Target, a Rieske 2Fe-2S domain-containing protein from a Flavobacteriales bacterium: MKFVNKIEWVQVYLALEAAERRIPLNGSEEVRIGARSFCMTRTPDGIFALGPKCPHQGFRLAGGKCEDGMLVCPLHRFAFDVKTGKGHGMHLDTFPVEIREDGVYVGVEKTVWEW

Starting antibody Fv: VH: QVQLKESGPGLVAPSQSLSITCTVSGFSLTDYLIHWVRQPPGKGLEWLGIIAPLGFEFYDSALMSRLSISKDNSKSQVFLKMNSLQSTDTAMYYCASDYYDGGIRLQYWGQGTLVTVSA VL: DVLMTQTPLSLPVSLGDQASISCRSSQILEDEDGDTDLEWYLQKPGQSPKLLIYKVSNRASGVPDRFSGSGSGTDFTLKISGVEAEDLGVYYCFQSFLLPYTFGGGTQLEIK

Modelled complex:
């Protein structure tokens, strides 16, 4: 018996086309699944998942625009790389995204007890 | 001593554009969000949009194609522009200030300015 | 967009009664950190709106103790214990959690 790290995959859209209808190009929206929230972004490079709040003052990032692959916080325009979450000496959580036949999934790392 | 005052055209013809100026005093626009809210006669409050200290703008989904918000920090003025006016745009228009410190709060409101859209 | 539904539309009361106003959101407003940006505003006749409650339950400066807010998830309540004549007007809930922000339809508090 031991603790192991696993990725839990959470479905956030029923299809890629649904995600593309909801997220404007270079835009963002918030998706909530159970107790989890994600700021979903769409750039020419694809769809990315970030934490919901700016690390500066906790302003919610959804509705912010993407500029040159950077999600810009609506409040003070702190910008975070959509792939790495880094910007302005701060770090915003990032989550892997998978496009599957049955939907768009976001990966959340968990430590679980394996029997 | 915080004050906001809206100044608008009063009467506007349909299909024309609306411009309203919110003049503020007692705080800096570099530190506060400004919200625009309207109220059609005898009806409820409708949130229109915001402008943040460094220029982020966001609008009501139904109106976003017709709205723009801008400001001049040095003149302490915020501007609301709405295109393609219809009679349903007749309303009292308010600006309200919000100092974000972990939550949105529309603490201070202007007195409002009535805009009537009529031929 | 988040739809905010208030009930009742009109609430007649006697002075000194307790009043209770309900606000329901079309989606859960509370996140994993417990943050819920839901406010209550009062608009007295002929006046601009005035902030009463922010973050569900916090009274704004100068708001009497007879005003209290509660709720979580999608269901929120404003209570007024011992209604006074100065409390008359229209009460609005407002969600400032997700852009675009939205008001409820309003509840008119009036004396019987």
């Amino acid at each position: 018996m031991k603790f192991v790290n696993k990725i839990e995959w959470v479905q956030v859209y029923l299809a890629l086309e649904a995600a593309e209808r909801r997220i404007p190009l270079n835009g963002s929206e918030e998706v909530r699944i159970g107790a989890r929230s994600f700021c979903m972004t769409r750039t020419p490079d694809g769809i990315f998942a970030l934490g919901p709040k700016c690390p500066h003052q906790g302003f919610r990032l959804a509705g912010g625009k993407c500029e040159d692959g950077m999600l810009v916080c609506p409040l003070h325009r702190f910008a975070f790389d959509v792939k790495t979450g880094k910007g302005h000496g701060m770090h915003l959580d990032t989550f892997p995204v998978e496009i599957r036949e049955d939907g768009v999934y976001v990966g959340v790392e968990k430590t679980v007890w394996e029997w | 001593q915080v004050q906001l005052k809206e100044s608008g055209p009063g009467l506007v013809a349909p299909s024309q554009s609306l411009s309203i100026t919110c003049t503020v005093s007692g705080f800096s626009l570099t530190d506060y969000l400004i919200h625009w809210v309207r109220q059609p006669p005898g009806k409820g409050l409708e949130w229109l949009g915001i402008i943040a200290p460094l220029g982020f703008e966001f609008y009501d989904s139904a109106l976003m194609s017709r709205l723009s918000i801008s400001k001049d920090n040095s003149k302490s003025q915020v501007f609301l522009k709405m295109n393609s006016l219809q009679s349903t745009d007749t309303a009292m228009y308010y600006c309200a200030s919000d100092y974000y410190d972990g939550g949105i709060r529309l603490q201070y409101w202007g007195q409002g300015t009535l805009v009537t859209v009529s031929a | 967009d988040v739809l905010m539904t208030q009930t009742p539309l009109s609430l007649p009361v006697s002075l000194g009664d307790q009043a209770s106003i309900s606000c329901r959101s079309s989606q859960i407003l509370e996140d994993e950190d417990g943050d819920t940006d839901l406010e209550w505003y009062l608009q007295k006749p002929g006046q601009s709106p005035k902030l009463l409650i922010y973050k569900v339950s916090n009274r704004a400066s100068g708001v009497p103790d007879r005003f209290s807010g509660s709720g979580s998830g999608t269901d929120f309540t404003l209570k007024i214990s011992g209604v006074e004549a100065e409390d008359l007007g229209v009460y609005y809930c407002f969600q400032s959690f997700l852009l675009p922000y939205t008001f409820g339809g309003g509840t008119q508090l009036e004396i019987k």

The site lay mostly on target loops, around Lys53, the stretch from Gln57 to Gly63, and Pro74 to His76, with Glu30, Arg32 and Arg77 contributed by strands. VH covered the largely nonpolar patch around Phe59, Pro74 and Leu75, while VL faced the charged side around Arg32, Lys53 and Arg60. Antibody residues are labelled VH or VL and numbered sequentially along each chain; unlabelled residues belong to the target.

All structures and effects reported here came from computational prediction, not measurement. Each design was built on, and compared with, the best one so far, called the template.

## Design 1: VL 31 and 101

VL p.Asp31Glu + p.Tyr101His was predicted to impair binding severely. In the template, VL Asp31 in CDR-L1 formed a salt bridge with Lys53, and VL Tyr101 in CDR-L3 grazed Phe59. The new design could not be placed reliably on the target. Glutamate kept the charge, so its extra length or the smaller, more polar histidine ring may have been responsible.

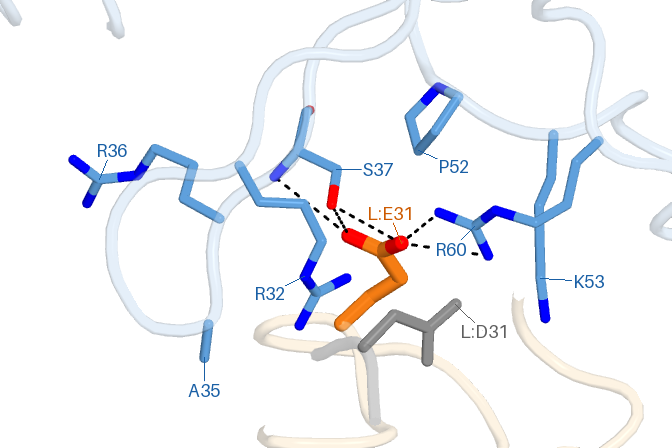
VL p.Asp31Glu near Arg32, Lys53 and Arg60, with the old side chain in gray, the new one in orange and target residues in blue. Dashes in these pictures mark polar contacts in a single prediction; the text follows the consensus of the predictions, so the two can differ.

## Design 2: VH 52 and 102

Predicted affinity fell with VH p.Ala52Tyr + p.Gly102Asp. VH Ala52 in CDR-H2 had only brushed Pro74 and Leu75, whereas tyrosine lay against Phe59 and Pro74. In CDR-H3, VH Gly102 had been at the edge of Gln57, and aspartate found no stable partner. VH Phe56 moved from Gly63 toward Gly64, Lys65 and Val72, and VH Tyr100 lost its packing against Gln57. The bulkier side chains may have disturbed their neighbors' fit.

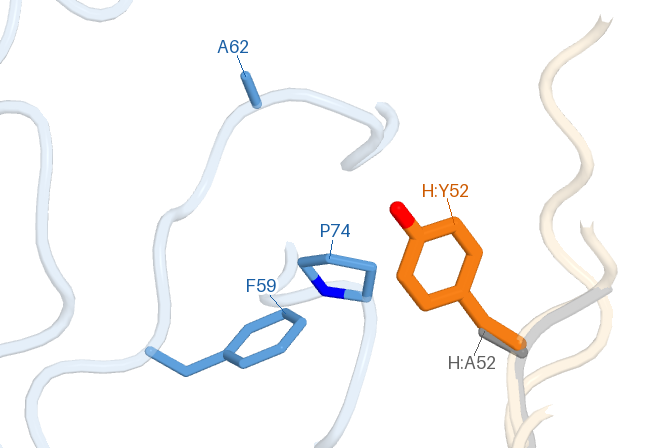
VH p.Ala52Tyr beside Phe59, Ala62 and Pro74, with the old binder superimposed on the new pose.

## Design 3: VH 100 and VL 97

VH p.Tyr100Asn + VL p.Phe97Gln caused a steep fall in predicted affinity. VH Tyr100 in CDR-H3 had rested against Gln57, Phe59 and Leu75 and hydrogen-bonded to the Phe59 backbone, while VL Phe97 in CDR-L3 had lain against Arg60. No dependable pose emerged. Replacing both rings with amides probably removed too much packing surface.

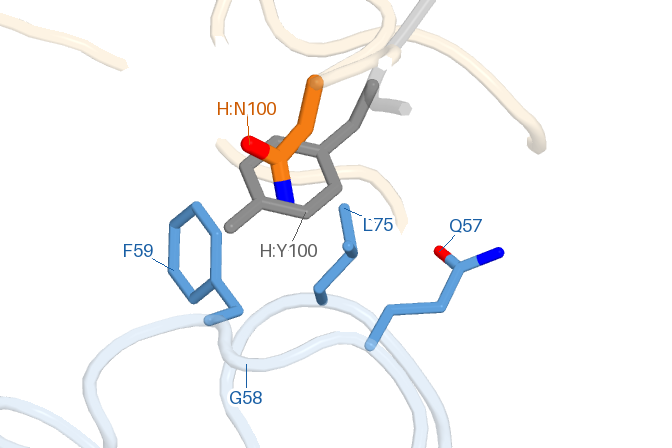
VH p.Tyr100Asn with Gln57, Gly58, Phe59 and Leu75.

## Design 4: VH 100 and VL 99

With VH p.Tyr100Ser + VL p.Leu99Met, predicted binding was again much weaker, and the pose was uncertain. Serine retained a hydroxyl but lacked tyrosine's ring and reach. Since VL Leu99 in CDR-L3 had made only a glancing contact with Ala62, the tyrosine was the likelier loss.

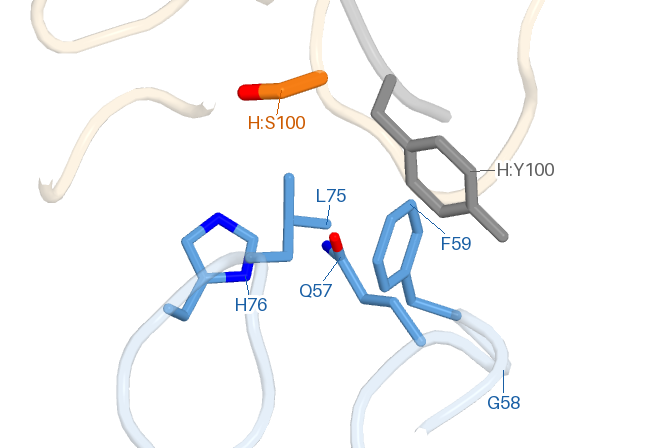
VH p.Tyr100Ser near Gln57, Phe59, Leu75 and His76.

## Design 5: VH 33 and VL 98

VH p.Leu33Phe + VL p.Leu98Ile was predicted to impair binding greatly. VH Leu33 in CDR-H1 had sat against Leu75, and VL Leu98 in CDR-L3 against Glu30. Both swaps were hydrophobic, yet no credible complex resulted. Shape may have mattered, since phenylalanine is larger than leucine and isoleucine branches closer to the backbone.

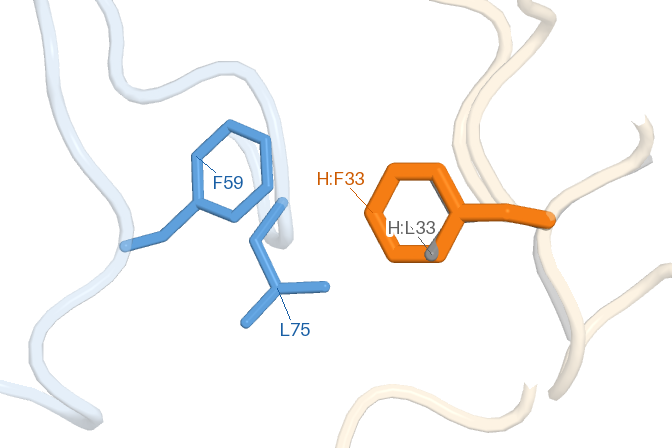
VH p.Leu33Phe beside Phe59 and Leu75.

## Design 6: VH 100 and VL 98

Predicted affinity dropped sharply for VH p.Tyr100Gln + VL p.Leu98Tyr. The pose was too uncertain to assign contacts. Glutamine could offer hydrogen bonds but no aromatic face for Phe59 and Leu75, and tyrosine at VL 98 may have crowded the space beside Glu30.

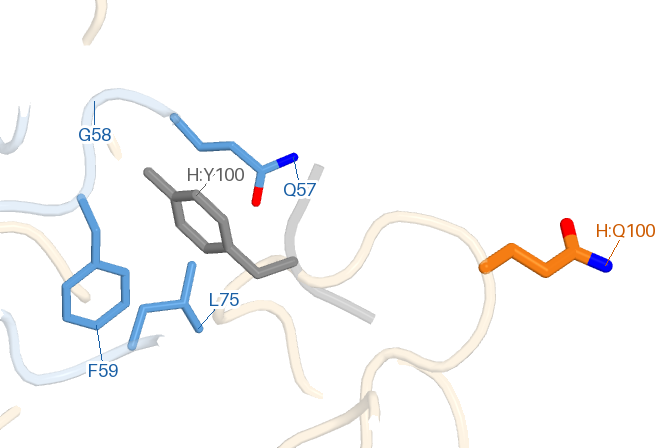
VH p.Tyr100Gln with Gln57, Gly58, Phe59 and Leu75, the variant superimposed on the earlier design's pose.

## Design 7: VH 58 and 100

A large loss of predicted affinity followed VH p.Phe58Met + p.Tyr100Val. VH Phe58 in CDR-H2 had covered Gly63, whose lack of a side chain lets a flat ring approach closely. Methionine had no such face, and valine could supply neither tyrosine's length nor its hydroxyl. The design had no trustworthy pose, leaving either explanation open.

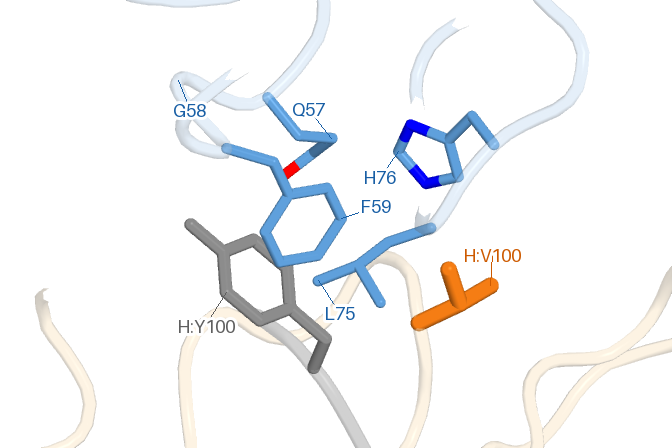
VH p.Tyr100Val near Gln57, Phe59, Leu75 and His76.

## Design 8: VH 56 and VL 97

VH p.Phe56Tyr + VL p.Phe97Met was predicted to impair binding. VH Phe56 in CDR-H2 had contacted Gly63 and Pro74; tyrosine kept Pro74 but exchanged Gly63 for Gly64 and Lys65. Methionine at VL 97 only skimmed Arg32 and Arg60, where phenylalanine had packed against Arg60. Meanwhile VH Leu33 reached Phe59, VH Phe58 reached Pro74, and VH Tyr100 hydrogen-bonded to the Gly58 backbone. These gains apparently did not offset the shifted ring or the looser hold on Arg60.

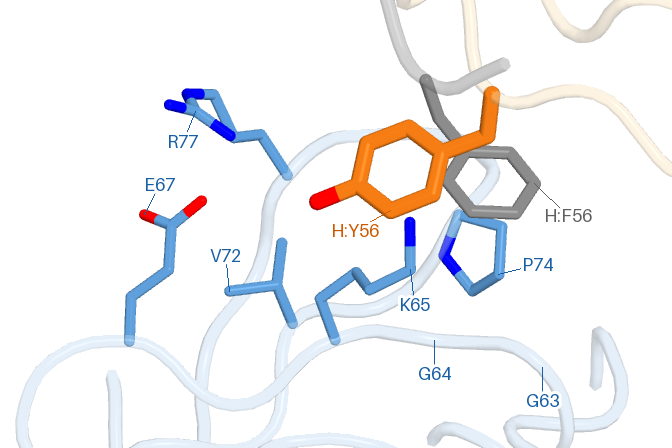
VH p.Phe56Tyr among Gly63, Gly64, Lys65 and Pro74.

## Design 9: VH 54 and VL 31

VH p.Leu54Met + VL p.Asp31Ile left predicted affinity essentially unchanged. The antibody, however, adopted a different pose. VH Leu54 in CDR-H2 had lain against His76 and Arg77, whereas methionine met Gly63. Isoleucine at VL 31 gave up the Lys53 salt bridge and settled against Phe78, His88 and Met90. The tie therefore did not show that the original pose tolerated these swaps, and the template was retained.

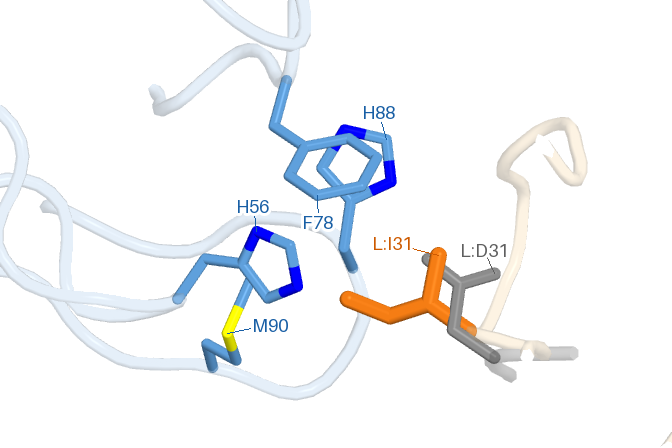
VL p.Asp31Ile with His56, Phe78, His88 and Met90, the old binder superimposed on the new pose.

## Design 10: VL 31 and 35

Predicted affinity declined with VL p.Asp31Gly + p.Asp35Ser. The swaps removed two negative charges from CDR-L1, and no convincing pose was found. VL Asp35 had had no lasting contact with the target, so losing the bridge from VL Asp31 to Lys53 was the more direct explanation, although glycine might also have loosened the loop.

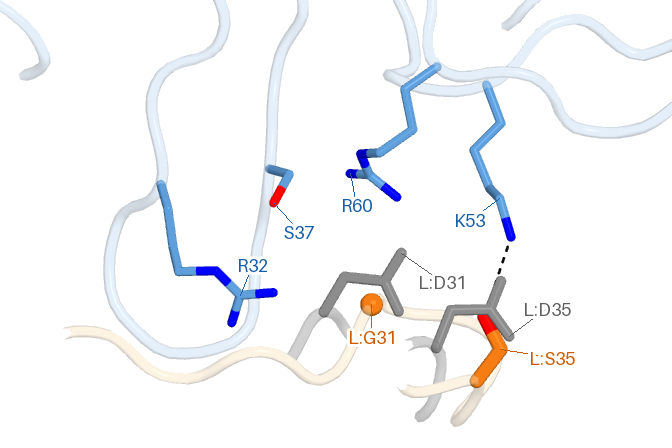
VL p.Asp31Gly + p.Asp35Ser near Arg32, Ser37, Lys53 and Arg60.

## Design 11: VH 54 and VL 97

VH p.Leu54Phe + VL p.Phe97Asp was predicted to improve binding. Phenylalanine at VH 54 kept leucine's partners, His76 and Arg77, offering a ring suited to their planar side chains. Aspartate at VL 97 replaced packing against Arg60 with salt bridges to both Arg32 and Arg60. VH Leu33 also gained Phe59, VL Glu32 met Arg36, and a backbone hydrogen bond with Arg32 passed from VL Glu30 to VL Leu29. The charge pairing was a plausible benefit, though neither swap was tested alone. Both were carried into the new template.

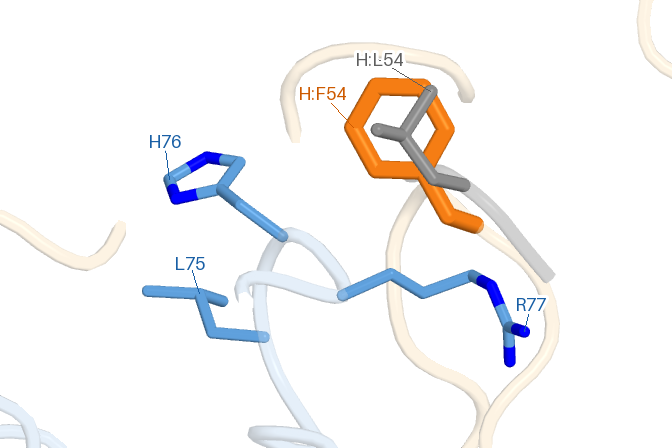
VH p.Leu54Phe beside Leu75, His76 and Arg77.

## Design 12: VH 104 and VL 97

With VH p.Ile104Leu + VL p.Asp97Tyr, predicted affinity rose. VH Ile104 in CDR-H3 had scarcely reached Phe59, whereas leucine, branching farther out, packed against it. Tyrosine at VL 97 surrendered both salt bridges but lay against Arg60 and hydrogen-bonded to it, combining a ring with a polar contact.

VH Tyr100 added a hydrogen bond to the Gln57 backbone, while VH Leu33 lost Phe59. At Arg32, VL Ile28 gained packing and VL Glu30 recovered its backbone hydrogen bond, replacing those of VL Ile28 and VL Leu29. The credit could not be divided between the swaps, and this design became the template.

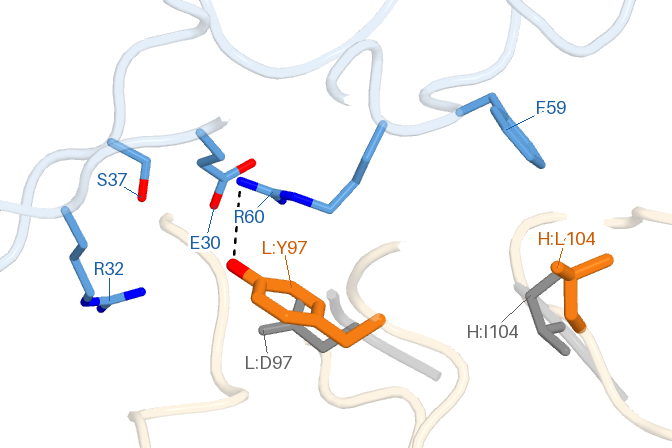
VL p.Asp97Tyr + VH p.Ile104Leu with Glu30, Arg32, Phe59 and Arg60.

## Design 13: VH 100 and 104

VH p.Tyr100Ile + p.Leu104Ile was predicted to impair binding. VH Tyr100 had hydrogen-bonded to the backbone of Gln57, Gly58 and Phe59 while packing against Gln57, Phe59 and Leu75. Isoleucine contacted only Leu75 and His76, and the restored VH Ile104 had no consistent partner. VH Asp101 gained a hydrogen bond to His76, but VL Glu30 lost its bond to Arg32. Weakening the hold on Phe59 at both positions probably explained the fall.

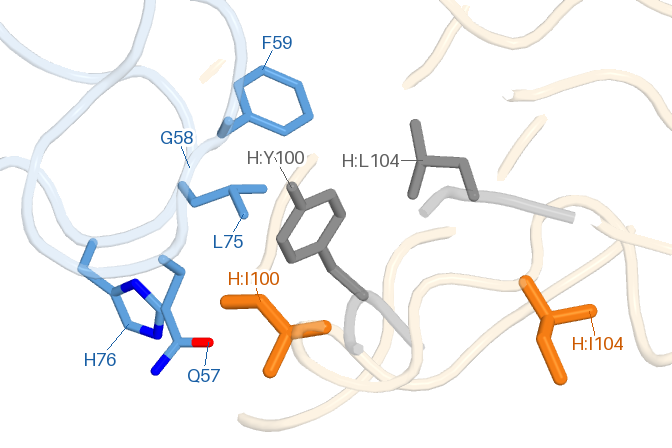
VH p.Tyr100Ile + p.Leu104Ile near Gln57, Gly58, Phe59, Leu75 and His76.

## Design 14: VH 58 and 104

Predicted affinity fell for VH p.Phe58Trp + p.Leu104Phe. Tryptophan still covered Gly63, and phenylalanine still met Phe59, but VH Tyr100 lost its hydrogen bonds to the Gln57 and Phe59 backbone. The larger rings found no new partners and may have nudged the tyrosine out of position.

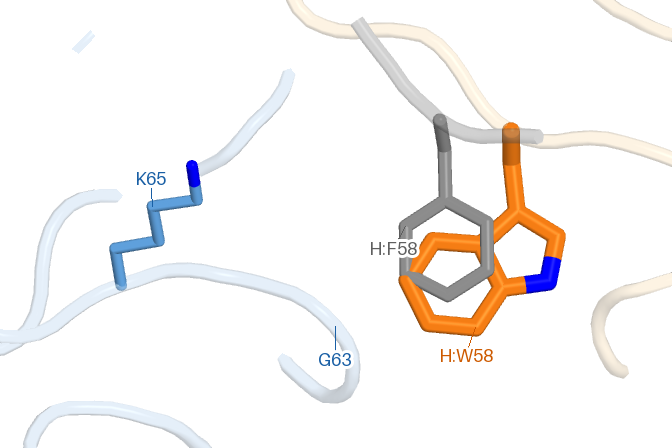
VH p.Phe58Trp beside Gly63 and Lys65.

## The resulting antibody and its site

Design 12 was the best overall, carrying VH p.Leu54Phe + p.Ile104Leu and VL p.Phe97Tyr. Its predicted affinity was far above that of the starting antibody, although its interface was modelled with only moderate confidence.

Final sequence: VH: QVQLKESGPGLVAPSQSLSITCTVSGFSLTDYLIHWVRQPPGKGLEWLGIIAPFGFEFYDSALMSRLSISKDNSKSQVFLKMNSLQSTDTAMYYCASDYYDGGLRLQYWGQGTLVTVSA VL: DVLMTQTPLSLPVSLGDQASISCRSSQILEDEDGDTDLEWYLQKPGQSPKLLIYKVSNRASGVPDRFSGSGSGTDFTLKISGVEAEDLGVYYCFQSYLLPYTFGGGTQLEIK

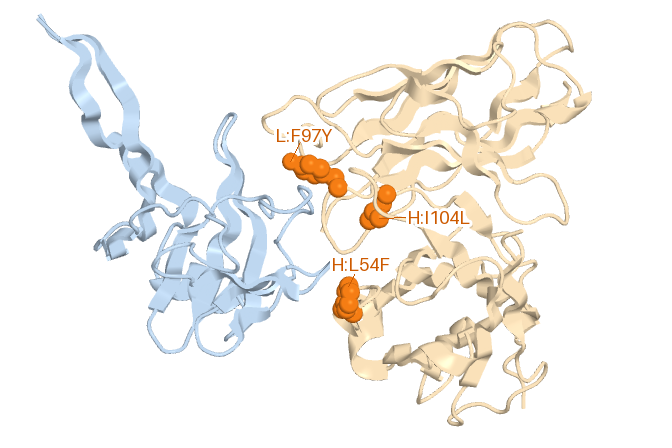
The whole final complex, with the target in pale blue, the binder in pale orange and side chains that differ from the start as orange spheres.

Because swaps came in pairs, the preferences at single positions remained inferences. The predictions most consistently favored tyrosine at VH 100, packing against Phe59 and Leu75 while hydrogen-bonding to the backbone from Gln57 to Phe59. Around it they favored leucines at VH 33 and 104, and phenylalanines at VH 54 against His76 and Arg77 and at VH 56 and 58 over Gly63.

On the charged side, they favored an acidic CDR-L1, with VL Asp31 and VL Asp33 at Lys53 and VL Glu32 at Arg60, together with VL Leu98 against Glu30. VL 97 was best served by a ring that could also hydrogen-bond to Arg60, with aspartate as an alternative. The changes to avoid, according to the predictions, were smaller polar or aliphatic residues at VH 100, extra bulk at VH 33, 52, 58 or 104, and swaps that disturbed the pairing with Lys53.